User: A histidine on a helix stands out among the mostly small or aliphatic residues of this site on CrdC, from Archangium gephyra. How does the starting nanobody meet that surface?

Target: MATGSRSITGMLLCRAGHQRVAFSAHEVATIESPGTFGGLAGSACQAFGAATGAERILVAASGEAVGVDALEIDSEPHTVLPAPTVLERVAGGSLRGFVQLRGGLWPLMSLVEFGRFLAPGAREAA

Starting nanobody: EVQLVESGGGTVQPGGSLRLSCEVSGTNFDRDLLGWDRQAPGKQRELVATIFPGGSTIYADSVKGRFAISRDKDKNTVYLEMNNLKPEDTAVYYCDVITFRGGDGGGVRSWGQGTQVTVSS

Predicted complex (target, then binder):
Amino acid sequence: MATGSRSITGMLLCRAGHQRVAFSAHEVATIESPGTFGGLAGSACQAFGAATGAERILVAASGEAVGVDALEIDSEPHTVLPAPTVLERVAGGSLRGFVQLRGGLWPLMSLVEFGRFLAPGAREAA
Amino acid sequence: EVQLVESGGGTVQPGGSLRLSCEVSGTNFDRDLLGWDRQAPGKQRELVATIFPGGSTIYADSVKGRFAISRDKDKNTVYLEMNNLKPEDTAVYYCDVITFRGGDGGGVRSWGQGTQVTVSS
């Protein structure tokens, strides 16, 4: 850490299967349901091995979308712990760090990058 | 400077309704995360409802189906319609905003002085 502690205010604390994941709320433009969402969304739930489909779809302004089981907003400031170098390429480079809260360590992910990583068509194009 | 002015609180009987209003100034209303919190006596402040720039909404489980958040971009005003009120809804209700500056994705939270809602028979 070459600079002082970084802070985040405004997160979506999400559940995907039995896993925790956090996103910056500032990346979220809309939150939609699978029945009304007309675009393509990757499921964080299925990516983490859950059998059920996502209940909510987080959509960035640029269109990337991630499905999750549940979400809740956290509006308090939290310190962002940097990710170790060995984890820099996790999930297509979408890991931004970690936040410690509720007795656990939550990966803080970029919605845009994680949405691109999970996109249904991305692997077929390869 | 962000300013938030709440109004519309009061005392109602159980099952009653209230509409809270919050006029927001000093920020770009269209890009901010807007919401309502509440703090009941002896409890920590909790989020009640949030509305996103694209119009999507999130509610606490305890108010889902009874409360509705909305906004009027022309008036820079956010509303909370509260229906089927219960004694457990008694609290000071705060309008809040999270403004996002560029850079690290962090936000700055501001809130008003609050308006009292009391539900008693």
């Amino acid at each position: 850490m070459a600079t002082g502690s970084r802070s985040i205010t405004g997160m979506l604390l999400c559940r995907a299967g039995h896993q925790r994941v956090a996103f910056s709320a500032h990346e979220v433009a809309t939150i939609e349901s699978p029945g009304t969402f007309g675009g393509l969304a990757g499921s964080a739930c299925q990516a983490f091995g859950a059998a059920t489909g996502a209940e909510r779809i987080l959509v960035a302004a640029s269109g990337e979308a991630v499905g999750v089981d549940a979400l809740e907003i956290d509006s308090e400031p939290h310190t962002v712990l940097p990710a170790p170098t060995v984890l820099e390429r996790v999930a297509g480079g979408s890991l931004r760090g970690f936040v410690q809260l509720r007795g656990g360590l939550w990966p803080l992910m970029s919605l845009v990058e994680f949405g691109r990583f999970l996109a249904p068509g991305a692997r077929e194009a390869a | 400077e962000v300013q938030l002015v709440e109004s519309g609180g009061g005392t109602v009987q159980p099952g009653g309704s209230l509409r809270l209003s919050c006029e927001v100034s000093g920020t770009n209303f269209d890009r901010d995360l807007l919401g309502w919190d509440r703090q009941a006596p002896g409890k920590q402040r909790e989020l009640v409802a949030t509305i996103f720039p694209g119009g999507s909404t999130i509610y606490a489980d305890s108010v889902k189906g009874r409360f509705a958040i909305s906004r009027d971009k022309d008036k820079n005003t956010v509303y909370l319609e509260m229906n089927n009120l219960k004694p457990e809804d008694t609290a000071v209700y705060y309008c809040d905003v999270i403004t996002f500056r560029g850079g690290d994705g962090g936000g700055v939270r501001s809130w008003g002085q609050g308006t009292q809602v009391t539900v008693s028979s």

Expert: The structures here are modelled, and every verdict on binding is a prediction drawn from them, not a measurement. Numbering runs sequentially along each chain, with no antibody scheme.

In CDR2, F52 and I58 cover a hydrophobic patch made of target L12, V28, I31, L71 and I73. In CDR3, F100 lies against that histidine, target H26, while the G107 backbone hydrogen-bonds to target T9 and R109 forms a salt bridge with target E76.

User: What does S56H do in the binder's CDR2?

Expert: It is predicted to be severely damaging. Serine sits against target T30 and I31 and hydrogen-bonds to the I31 backbone. With histidine the nanobody has no reliable placement, which suggests that the ring is too bulky so close to the strand. The starting design remains the parent.

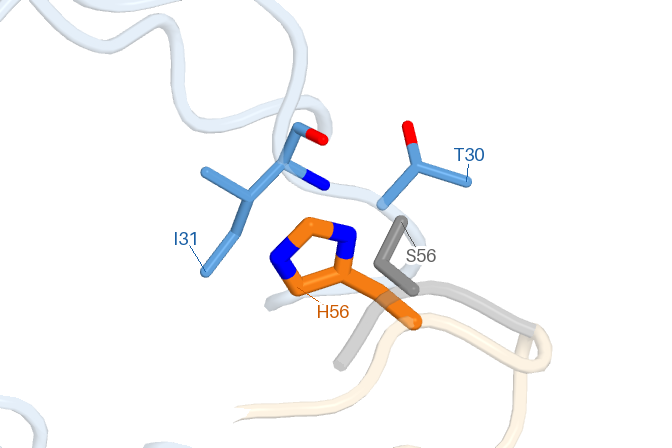
S56H beside target T30 and I31, with the old side chain gray, the new one orange and target residues blue. Dashes in these pictures mark polar contacts in a single prediction; some don't hold up in repeat predictions, and the text doesn't count them.

User: And R109K, in CDR3?

Expert: This mutation is predicted to be advantageous, and the variant becomes the parent. Arginine touches target S75 and pairs with E76. Lysine stays against S75 and gains a hydrogen bond to it, though the salt bridge is absent in this model. Its smaller charged tip may fit better beside the serine.

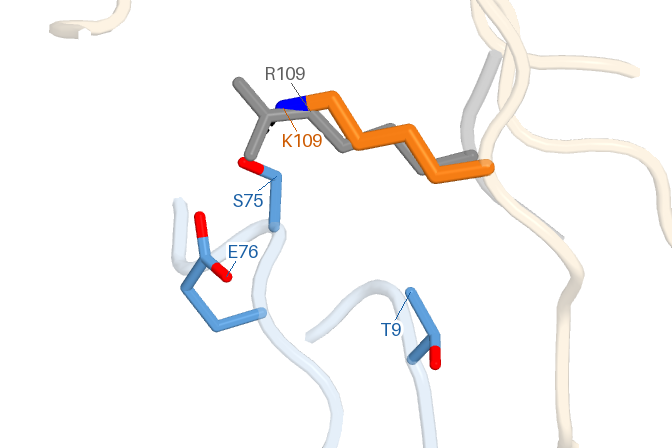
R109K with target T9, S75 and E76.

User: What about G102Y/G107T/K109L, all in that loop?

Expert: Heavy damage is predicted. In the parent, G102 only grazes target H26, G107 bonds through its backbone to target T9, and K109 bonds to target S75. Leucine cannot supply that side-chain hydrogen bond, and threonine may crowd the strand, but the variant has no dependable pose to show what happens.

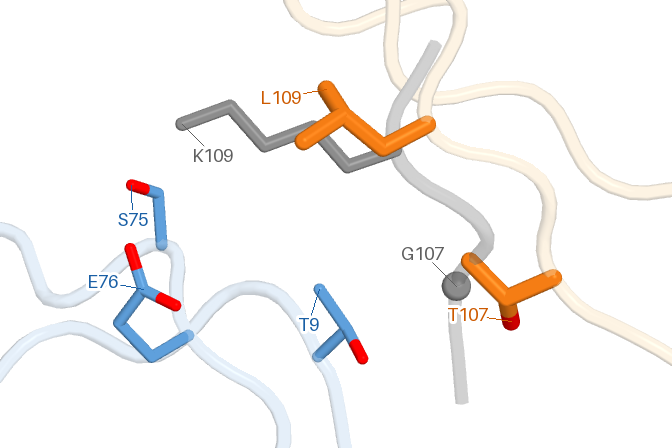
K109L and G107T laid onto the parent's pose, near target T9, S75 and E76.

User: How does F52Y/I58L/I98T fare?

Expert: It is predicted to be strongly damaging. Binder F52 and I58 cover the hydrophobic patch, and I98 in CDR3 rests on target T9 and S75. The new contacts are uncertain. Tyrosine could bury a hydroxyl among nonpolar side chains, although leucine's different branching or threonine's smaller size could also matter.

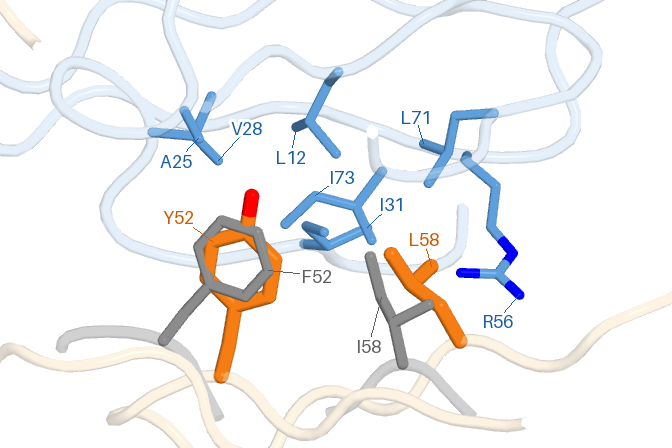
F52Y and I58L among target L12, A25, V28, I31, R56, L71 and I73.

User: And L33M/F100D/G103M?

Expert: This variant is predicted to be very damaging too. In CDR1, M33 keeps leucine's contact with target A25 and also reaches I73. D100 still touches target H26, while M103 loses glycine's faint contact with it. Those contacts hardly explain so large a loss, though exchanging an aromatic ring for a carboxylate, which is costly to take out of water, may contribute.

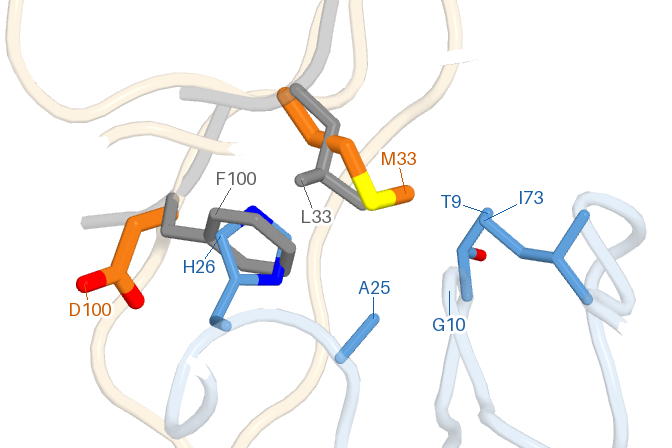
L33M and F100D with target T9, G10, A25, H26 and I73.

User: What happens with G54K/G102Q/G107P?

Expert: The prediction is severe damage, with no settled binding position. In the parent, G54 and G107 make backbone hydrogen bonds to target A29 and T9 respectively, and G102 skims target H26. Proline lacks an amide hydrogen and restricts the backbone, so it might disrupt the pairing with T9, but it is not tested alone.

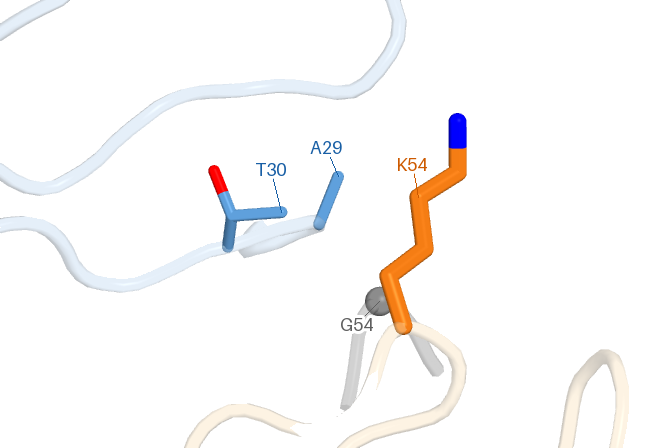
G54K next to target A29 and T30.

User: What about G54K/S56D/F100W?

Expert: Together these are predicted to be advantageous, and all three carry forward. K54 trades glycine's backbone bond to target A29 for contact with T30. D56 preserves serine's contacts, including the bond to target I31, and W100 offers target H26 a broader ring. Binder F52 also gains contact with target A25. The credit cannot be divided, but lysine at 54 is evidently acceptable in this setting.

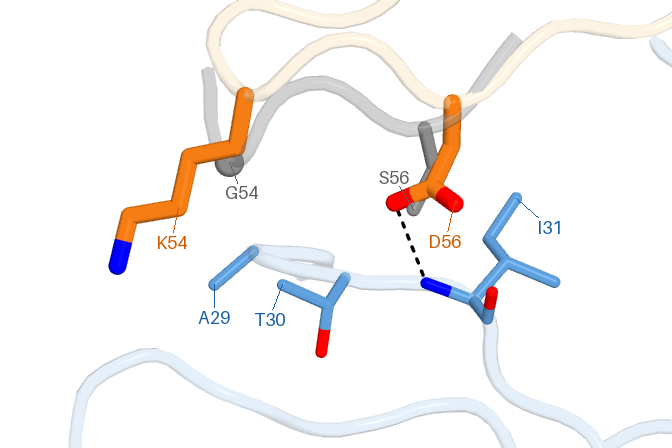
S56D and G54K along target A29, T30 and I31.

User: On that parent, what does D56L/G107H/K109V do?

Expert: It is predicted to be highly damaging. The parent's D56 bonds to target I31 and its G107 to target T9, while K109 now engages both target S75 and E76. The variant cannot be placed reliably. Leucine and valine have no polar groups to replace those side-chain bonds, a plausible part of the loss.

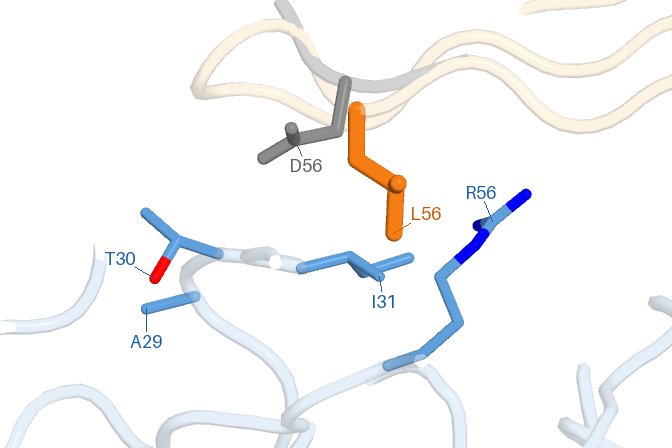
D56L laid onto the parent's pose, with target A29, T30, I31 and R56.

User: And I58L/I98M/G107F?

Expert: Major damage is predicted here as well, and the new contacts are unresolved. Binder I58 fits against target I31, L71 and I73, and binder I98 against target T9 and S75. Both replacements remain hydrophobic, so shape may matter. Alternatively, a phenyl ring at 107 may push the binder's backbone away from T9.

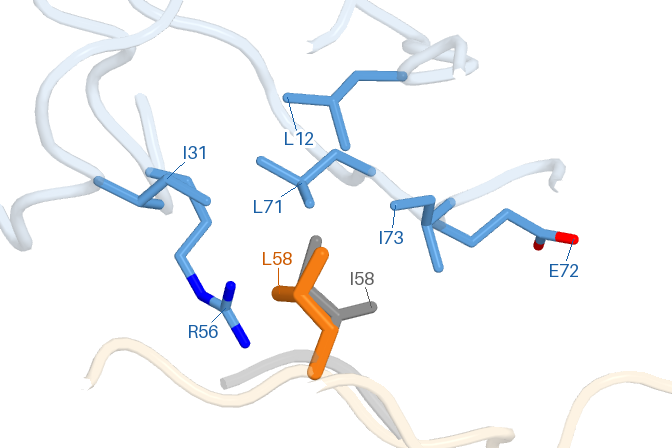
I58L amid target L12, I31, R56, L71, E72 and I73.

User: How about K54T/W100Q/K109S?

Expert: This set is predicted to be severely damaging. The parent's three side chains reach target T30, H26 and the S75 and E76 pair, respectively. Each replacement is smaller, and two positive charges disappear. Several contacts may weaken at once, although no trustworthy pose confirms it.

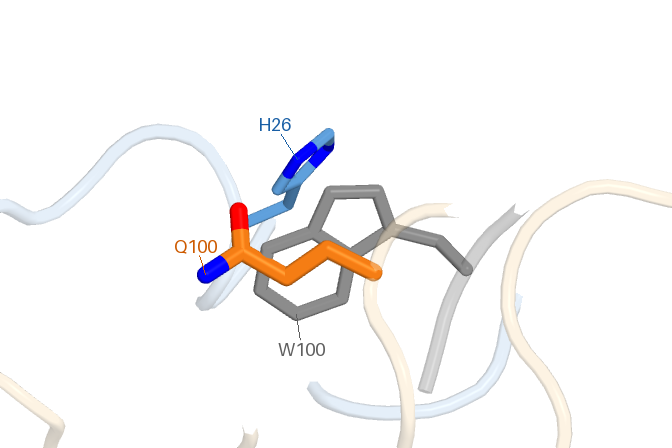
W100Q laid onto the parent's pose, beside target H26.

User: What comes of F52L/K54Q/D56M?

Expert: These CDR2 mutations are predicted to be very damaging, and they leave the docking uncertain. F52 spans target L12, A25, V28, I31 and I73, which leucine may cover less fully. Methionine cannot reproduce aspartate's hydrogen bond to target I31, and glutamine may alter lysine's contact with target T30.

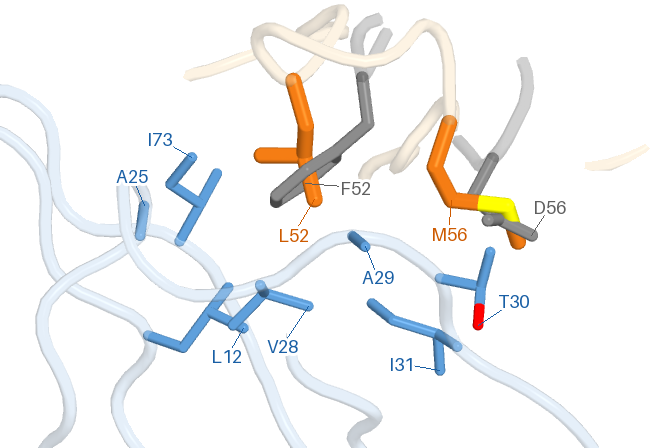
F52L and D56M with target L12, A25, V28, A29, T30, I31 and I73.

User: And W100F/G102S/G103D?

Expert: It is predicted to be tolerated, with essentially no change, so the parent stays. Phenylalanine lies against target H26 as tryptophan does, and binder positions 102 and 103 make no lasting contact before or after. Either aromatic ring seems able to serve at 100.

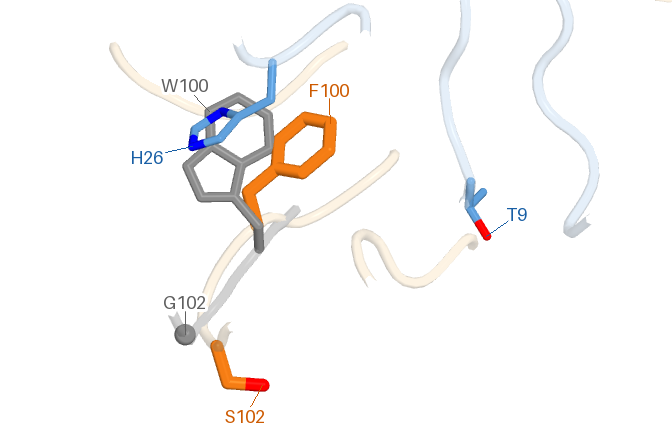
W100F and G102S with target T9 and H26.

User: What about K54N/W100F/K109P?

Expert: That combination is predicted to be strongly damaging. With no convincing pose, the parent's contacts with target T30, H26, S75 and E76 cannot be followed. Since W100F is tolerated in the previous variant, suspicion falls on the other mutations. Proline in particular removes the amine that meets S75 and E76 and may distort CDR3.

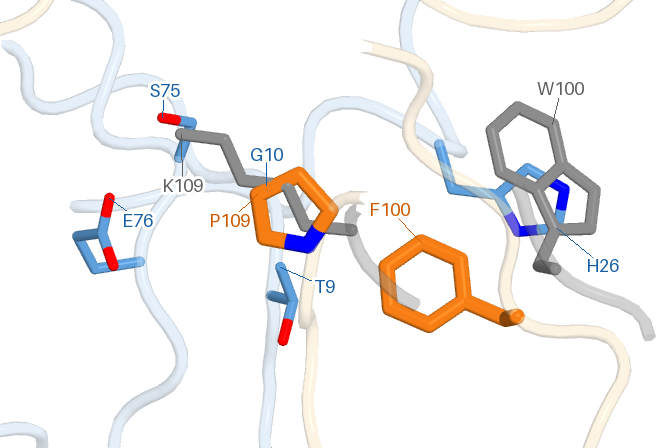
W100F and K109P laid onto the parent's pose, with target T9, G10, H26, S75 and E76.

User: How does K54R/D56G/G103D fare?

Expert: It is predicted to be advantageous and becomes the parent. Where lysine touches only target T30, R54 lies against A29, T30 and A61, bonds to the A61 backbone and restores the backbone pairing with A29. G56 gives up aspartate's bond to target I31 for a backbone bond to T30. Position 103, previously free, now bonds through its backbone to target H26.

Elsewhere, binder P53 gains target A29, binder F52 exchanges target A25 for T30, and binder I58 loses target I31. Binder D37 also no longer sits near the like charge of target E76. The loops appear to resettle, and no single mutation can claim the gain.

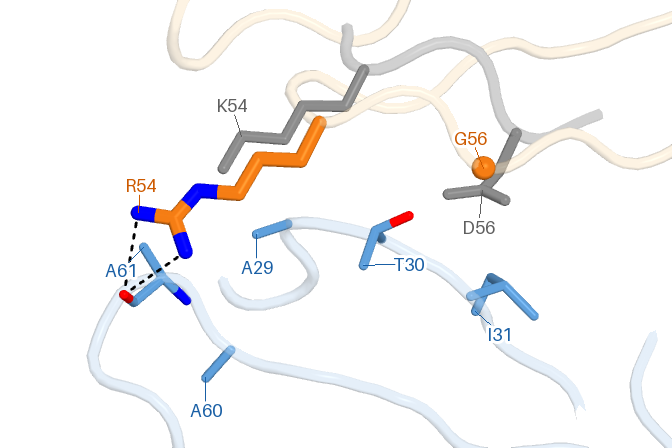
K54R and D56G with target A29, T30, I31, A60 and A61.

User: And P53L/I58F/G107L?

Expert: Severe damage is predicted. In the parent, P53 touches target A29, I58 meets target L71 and I73, and G107 bonds to target T9. All three replacements add bulk, so crowding is plausible, but the variant's position is too uncertain to say where.

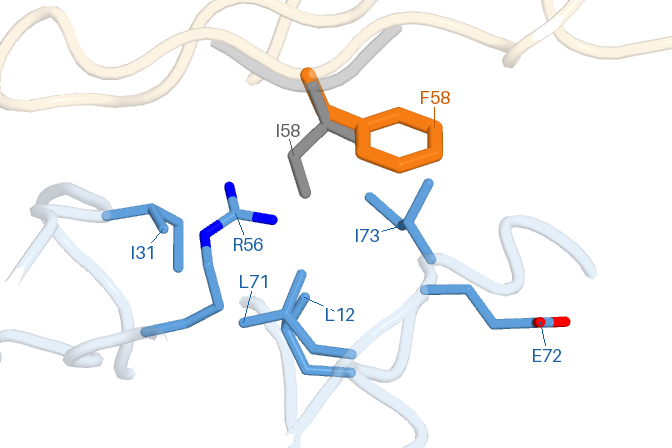
I58F laid onto the parent's pose, among target L12, I31, R56, L71, E72 and I73.

User: Which design is best overall, and what does this target want?

Expert: The best carries G54R/S56G/F100W/G103D/R109K relative to the start. It is predicted to bind far better, with a confidently modelled interface.

Final nanobody: EVQLVESGGGTVQPGGSLRLSCEVSGTNFDRDLLGWDRQAPGKQRELVATIFPRGGTIYADSVKGRFAISRDKDKNTVYLEMNNLKPEDTAVYYCDVITWRGDDGGGVKSWGQGTQVTVSS

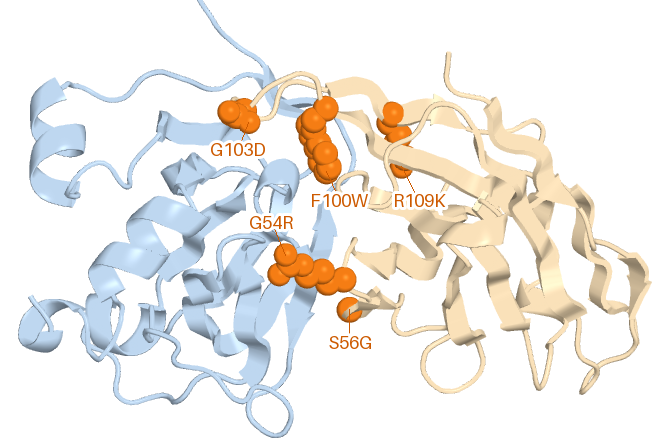
The final complex, with the target pale blue, the binder pale orange and side chains that differ from the start as orange spheres.

The predictions favor a hydrophobic core, with binder F52 over target L12, V28 and I31, binder I58 on target L71 and I73, and framework L47 and CDR2 T50 also against I73. Around it, they favor arginine at binder position 54 reaching target A61, a small residue at 56 beside target T30, an aromatic ring at 100 against target H26, and lysine at 109 bonding to target S75. Binder glycines 105 and 107 offer their backbones to target T9, with binder I98 alongside.

The clearest thing to avoid is bulk at binder position 56, where histidine alone is predicted to be severely damaging. The predictions also disfavor every variant that replaces binder F52, I58, I98 or G107, removes the ring at 100 or drops the positive charge at 109. Those mutations always come with others, so their individual costs remain inferences.